Designing a nanobody against a predicted anti-sigma F protein

The target is a predicted anti-sigma F protein from Desulforapulum autotrophicum, possibly a single domain of it. Its site is a largely helical surface with an adjoining loop, mixing hydrophobic and charged side chains. The binder is a 114-residue nanobody.

Target sequence: MKRVSWPAELASLPLLQEHVETLAQQSGLGPKRLIQLSIALEEVVMNIINHAYAPAETGKISIGFEDQGDQVFISISDTGVAFNPLGMAAPDVKSNLMDRPIGGLGVMMVKKFMDKVAYERCNNENTLHLTFNKTE

Starting nanobody: QVQLVETGGGLVQPGGSLRLSCTASGFTYIILLMTWYRQAPGKQRELVAVIVASDGRTNYTDSVRGRFTISRDNTKNMVYLQMNSLKPEDTAVYYCNVDDSDSWGQGTQVTVSS

Structure prediction before any mutation:
């Protein structure tokens, strides 16, 4: 699995997204799946930026991508504090789109869009494993 | 529960334009994605365009890119599809959907014929 790393900061997000989305497009993901991937990446990456490292700490985000034929596998890792983003509370779904809290929608979107999602903490590293079917 | 109503279809000549509209109602959850699909006779329903409700990011299937534009009005729970430079192969029933719900409207027929 090819891995690339970026500083865990907001400025890295568009570069990270472009890299992963280019690989996904080359692997045959269609336009809807690419948008779903873009949303999921943003939410996962923003959770790392906001939760994994102390404010003054420069951390890293590492992403692996693998084309598995009918699906792609993406792993997203950090070496920050242990934090399972899948356990975040769901947002208030009765709110209109403009009033909803930021962050909580990300967990819901990741779970809705990905075909499999798994979290592990091993060797002081958080890893989120995402499986994403190419057709939908 | 979820209700989708498509309008704006019709008969047009090749090279013509149409604007489709979709009203979405009956939701008890926050809408994340709005989509247009189309289905030609004897074919499977296929994606045309998608828009992210919160920030307006869009994507399109390759056959319509540069010709079709998806947009939305969150205050009215409406989604639109502006179709320009229409071709006979765009002939289909067009459907909107939200968050890939199991609910579908009746669709709106688009026919492109000389």
């Amino acid at each position: 699995m090819k891995r690339v790393s970026w500083p865990a900061e907001l400025a890295s997000l568009p570069l990270l997204q472009e890299h992963v989305e280019t690989l996904a497009q080359q692997s045959g993901l269609g336009p809807k799946r690419l948008i779903q991937l873009s949303i999921a990446l943003e939410e996962v990456v923003m959770n790392i930026i906001n939760h994994a490292y102390a404010p003054a700490e420069t951390g890293k985000i590492s992403i692996g991508f693998e084309d598995q034929g009918d699906q792609v596998f993406i792993s997203i890792s950090d070496t920050g504090v242990a934090f399972n983003p899948l356990g975040m509370a769901a947002p208030d779904v009765k709110s209109n789109l403009m009033d909803r809290p930021i962050g909580g929608l990300g967990v819901m979107m990741v779970k809705k869009f990905m075909d499999k999602v798994a979290y592990e903490r091993c060797n002081n590293e958080n890893t989120l494993h995402l499986t994403f079917n190419k057709t939908e | 529960q979820v209700q989708l109503v498509e309008t704006g279809g019709g008969l047009v000549q090749p090279g013509g334009s149409l604007r489709l509209s979709c009203t979405a109602s009956g939701f008890t959850y926050i809408i994340l994605l709005m989509t247009w699909y189309r289905q030609a006779p004897g074919k499977q329903r296929e994606l045309v365009a998608v828009i992210v409700a919160s920030d307006g990011r869009t994507n399109y299937t390759d056959s319509v890119r540069g010709r079709f534009t998806i947009s939305r009005d969150n205050t009215k729970n409406m989604v639109y599809l502006q179709m320009n430079s229409l071709k006979p192969e765009d002939t289909a029933v067009y459907y909107c959907n939200v968050d890939d719900s199991d609910s579908w409207g009746q669709g709106t027929q688009v026919t492109v014929s000389s």

Numbering runs sequentially along each chain, with no antibody scheme. All structures and outcomes here come from computation, not experiment.

At the start, binder L32 and L33 in CDR1 meet target F113, while V50 and V52 in CDR2 rest on target I35 and I39. Salt bridges join binder R57 to target E42 and binder D100 to target K32. Each candidate is built from and compared with the best design so far, called the working design.

1. The S54A+D100T variant's affinity is estimated to be lower than that of the starting design. In CDR3, threonine gives up the salt bridge to target K32, although it also removes a negative charge near target E136. In CDR2, alanine only grazes target M98, R100 and I102, where serine has no stable contact. The lost bridge is a plausible cause, but the substitutions are not separated.

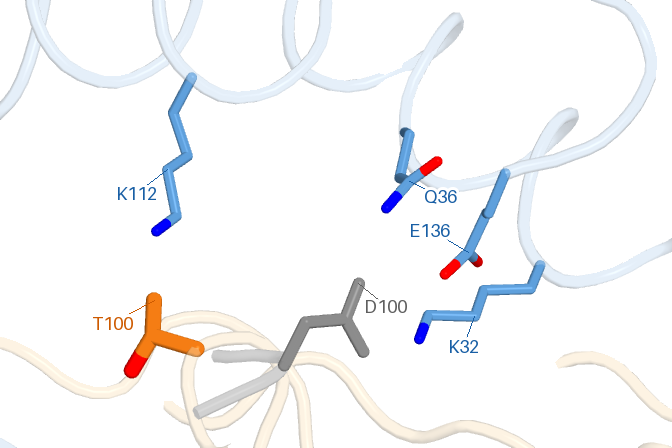
D100T with target K32, Q36, K112 and E136, showing the old side chain in gray, the new in orange and target residues in blue. Here and below, any dashes link polar atoms that lie close in one sampled model; some don't hold up in repeat predictions, and the text doesn't count them.

2. The A53L variant is predicted to associate with the target less readily than the working design. Neither side chain at this CDR2 position makes a lasting target contact. The binder shifts, and its D99 stops touching target K112, but the contacts do not reveal why leucine has this effect.

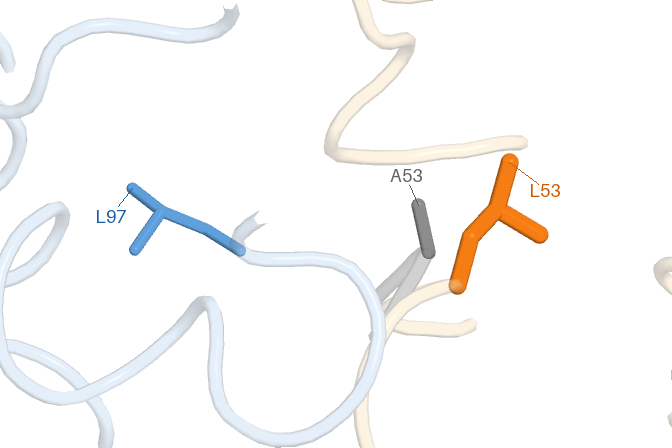
A53L shown with target L97.

3. With L33I+R57L in place, the binder is expected to hold the target far more loosely. In the working design, L33 lies against target Q36 and F113, while R57 hydrogen-bonds to target S38, leans on I39 and pairs with E42. The variant cannot be placed reliably, so its contacts are unknown. Leucine cannot supply arginine's polar interactions, though isoleucine's different branching may also matter.

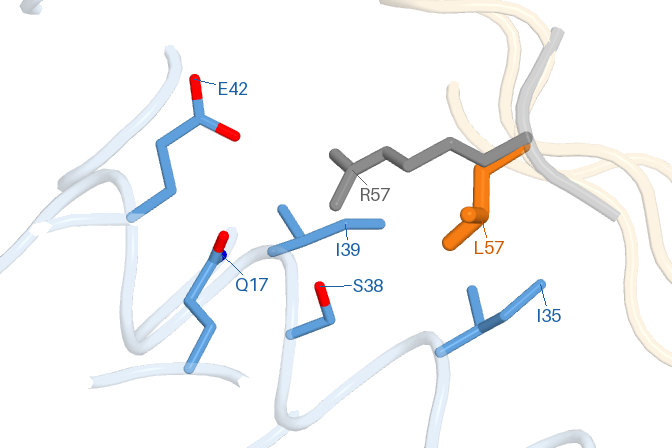
R57L laid onto the earlier design's pose, with target Q17, I35, S38, I39 and E42.

4. Should the binder carry S54W, its affinity is predicted to rise. Serine has no consistent partner here, whereas tryptophan reaches target I39, R100 and M109. Its broad ring probably covers nonpolar surface that a small side chain leaves exposed. Binder F27 also meets target L97, and binder N74 meets target M98. S54W is carried forward.

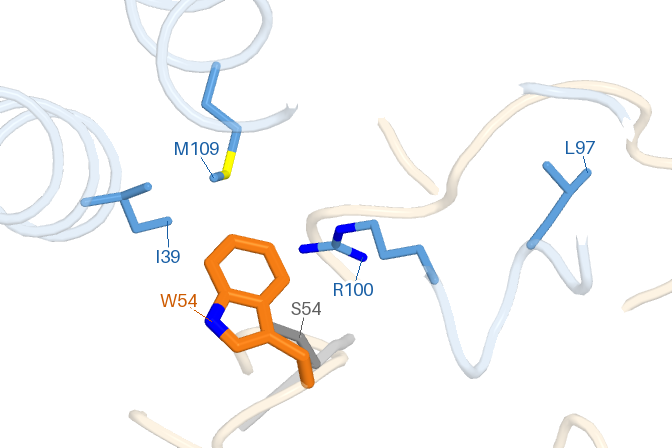
S54W with target I39, L97, R100 and M109.

5. The substitution N59F is made in CDR2, and the computed outcome for binding is a decline. Asparagine hydrogen-bonds to the backbone of target P31 and touches P31 and I35. Phenylalanine instead sits on target I39, and the binder shifts, gaining some contacts and losing others. The ring's inability to replace the hydrogen bond may contribute.

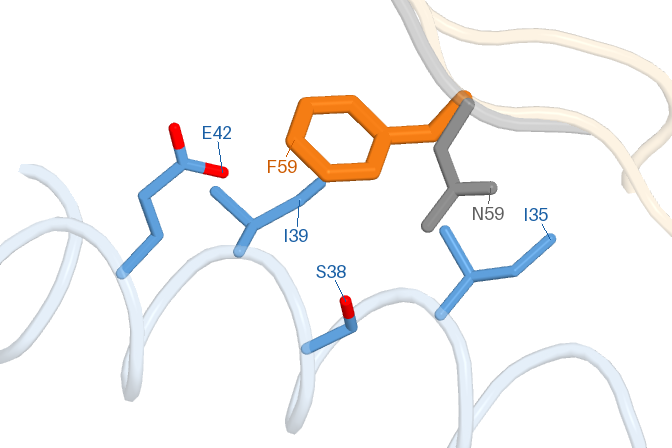
N59F with target I35, S38, I39 and E42, the old binder laid onto the new pose.

6. Y29E+W54V sends predicted binding sharply down from the working design. Binder Y29 in CDR1 only brushes target L97, while W54 lies against target I39, R100 and M109. No trustworthy arrangement emerges for the variant. Valine may be too short to replace the ring, but the new negative charge at position 29 could share the blame.

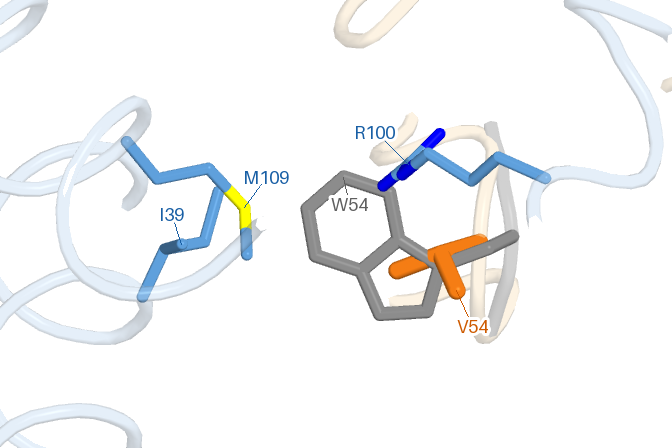
W54V laid onto the earlier design's pose, with target I39, R100 and M109.

7. The W54Q variant's affinity is estimated to be lower than that of the working design. Glutamine loses tryptophan's contacts with target I39 and M109 and scarcely reaches R100. Binder T35 gains a contact with target K32, apparently too little to compensate. This single substitution supports the inference that position 54 benefits from a large nonpolar surface.

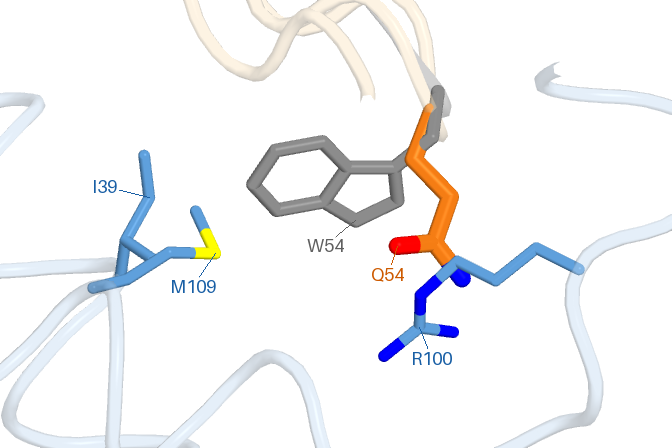
W54Q with target I39, R100 and M109.

8. The V52I+N59K variant is predicted to associate more readily than the working design. Isoleucine keeps valine's contact with target I39 and adds M109. Lysine leaves target P31, lies along I35 and I39, hydrogen-bonds to S38 and forms a salt bridge with E42. Its hydrocarbon stem and charged tip seem well matched to a hydrophobic patch with an acidic edge. The pose shifts, bringing binder W54 onto target L105 and taking binder L32 off target F113. Both substitutions are kept, and this comparison cannot divide the credit.

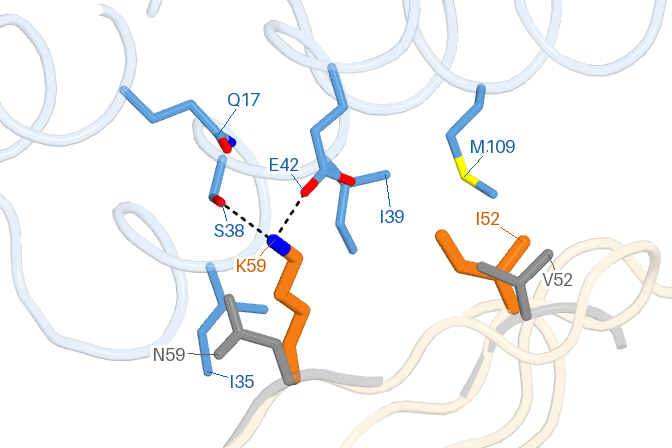
V52I+N59K with target I35, S38, I39, E42 and M109, the old binder laid onto the new pose.

9. Once it takes on L32W+D99G, the binder is expected to bind much more loosely. Tryptophan retains leucine's contacts with target M108 and M109 and adds K112 and F113. However, the backbone hydrogen bond between D99 in CDR3 and target K112 disappears, and binder L33 loses target M109. The ring may crowd its neighbor, or glycine may loosen CDR3.

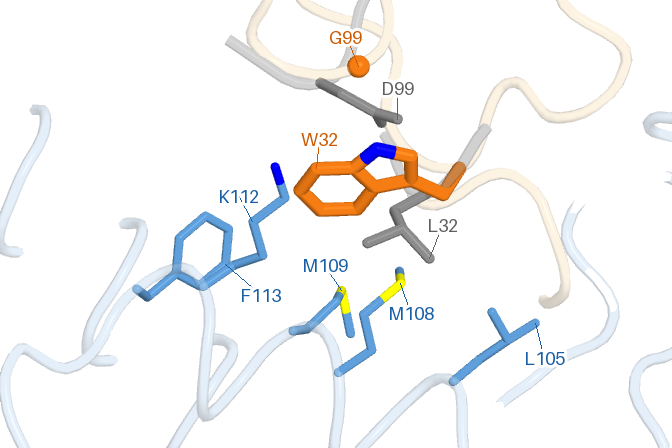
L32W+D99G with target L105, M108, M109, K112 and F113.

10. Should the binder carry K59N, its modelled affinity falls steeply. The restored asparagine touches target I35 but lacks lysine's contact with I39, hydrogen bond to S38 and salt bridge with E42. Because binder I52 remains, this reversion isolates position 59 and shows that lysine matters greatly in this background, probably through both reach and charge.

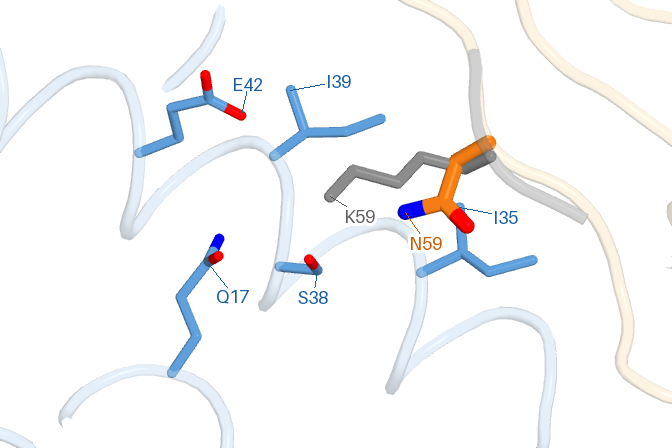
K59N with target Q17, I35, S38, I39 and E42.

11. The substitution I30V is made in CDR1, and computed binding is essentially unchanged. Both side chains touch target V93, and valine exchanges target L105 for M108. One hydrophobic contact appears to stand in for another. The working design keeps I30.

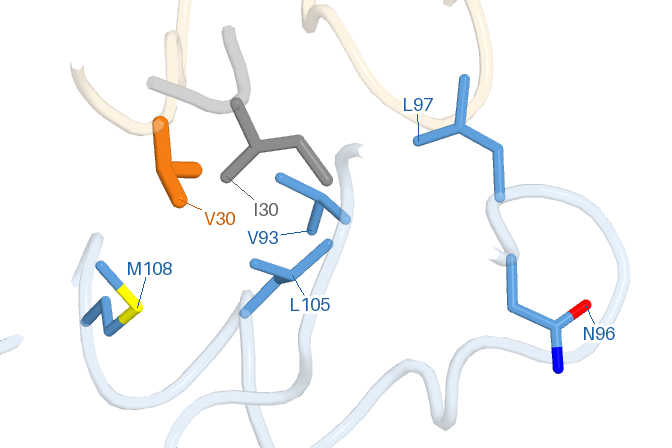
I30V with target V93, N96, L97, L105 and M108.

12. L33F moves predicted binding up from the working design. Phenylalanine preserves leucine's contacts with target M109 and F113 and adds K112, while framework L47 of the binder gains target I35. A flat aromatic ring plausibly fits well among methionine, another ring and the stem of a lysine. L33F is carried forward.

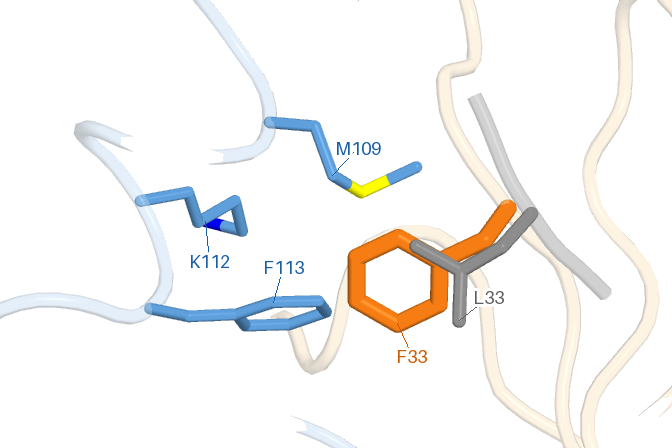
L33F with target M109, K112 and F113.

13. The L32K variant's affinity is estimated to be far below that of the working design. Leucine rests on target M108 and M109, but lysine retains only M108, and binder I52 also loses target M109. A charge is probably costly against these methionines, and nearby target K112 may repel it.

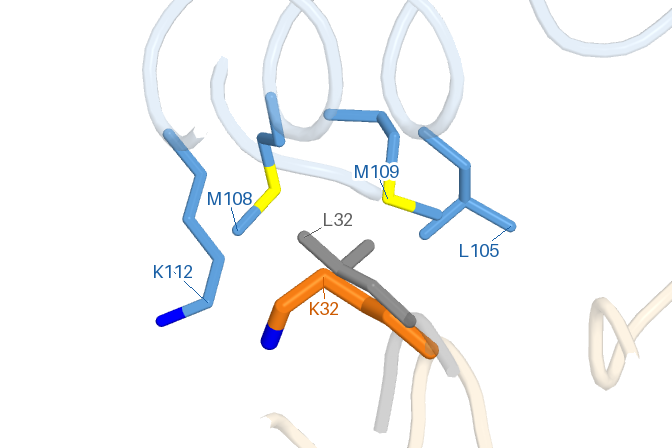
Binder L32K with target L105, M108, M109 and K112.

14. The K59R variant is predicted to associate about as readily as the working design. Arginine reproduces lysine's packing against target I35 and I39, its hydrogen bond to S38 and its salt bridge with E42. Either long, positive side chain therefore seems to serve. The working design keeps K59.

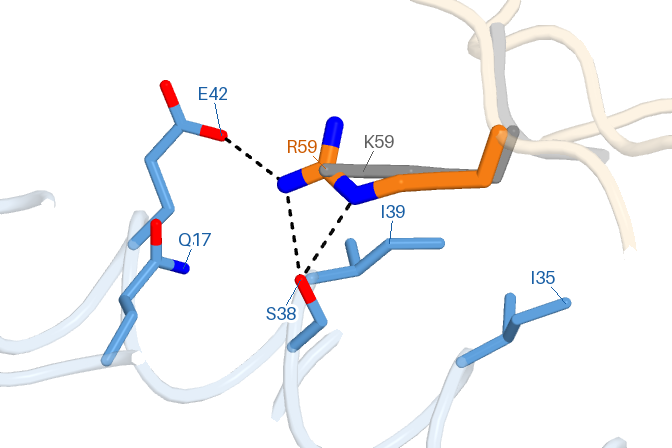
K59R with target Q17, I35, S38, I39 and E42.

15. With L32R in place, the binder is expected to hold the target far more loosely. The variant has no dependable modelled position, so what becomes of leucine's contacts with target M108 and M109 is unknown. Together with L32K, the result suggests that this patch tolerates positive charge poorly.

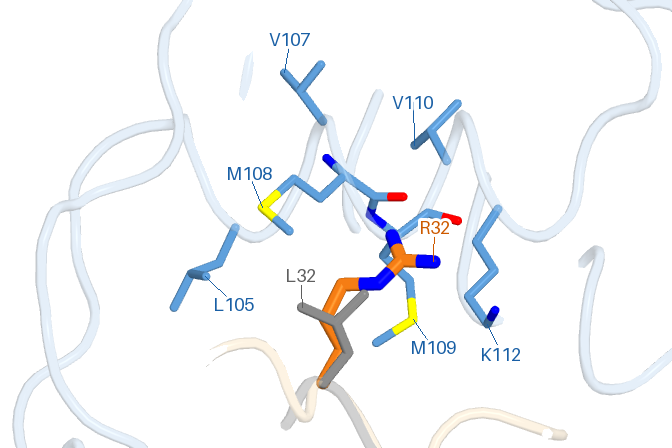
L32R laid onto the earlier design's pose, with target L105, M108, M109 and K112.

The best design overall is candidate 12, which carries L33F+V52I+S54W+N59K. Its predicted binding is far better than that of the start, and its interface is modelled with confidence.

Final nanobody: QVQLVETGGGLVQPGGSLRLSCTASGFTYIILFMTWYRQAPGKQRELVAVIIAWDGRTKYTDSVRGRFTISRDNTKNMVYLQMNSLKPEDTAVYYCNVDDSDSWGQGTQVTVSS

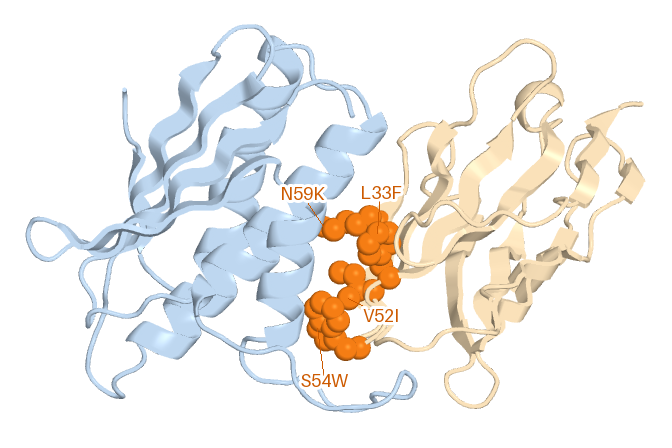
The whole final complex, with the target in pale blue, the binder in pale orange and the side chains of L33F+V52I+S54W+N59K as orange spheres.

For this target, the predictions favor a hydrophobic cluster around target M109, built from CDR1 and CDR2. Binder position 32 suits leucine against target M108, and position 33 suits phenylalanine against target K112 and F113. Position 54 favors tryptophan, which in the final model covers target L97, L105, G106 and M109. Binder I52 spans target I39 and M109, though its separate benefit is not established.

Around that cluster, the predictions favor complementary charges. Binder position 59 does best with lysine or arginine, long enough to cross target I35 and I39 and reach S38 and E42. Binder R57 pairs with target E42 and E43, binder D100 pairs with target K32, and binder D99 makes a backbone hydrogen bond with target K112. These seem worth retaining, although each is changed only alongside another substitution. The binder's framework residues Y37, L47 and T61 add support around target P31, K32 and I35.

The predictions disfavor positive charge at binder position 32, leucine at 53, a smaller polar replacement for tryptophan at 54, and asparagine or phenylalanine at 59.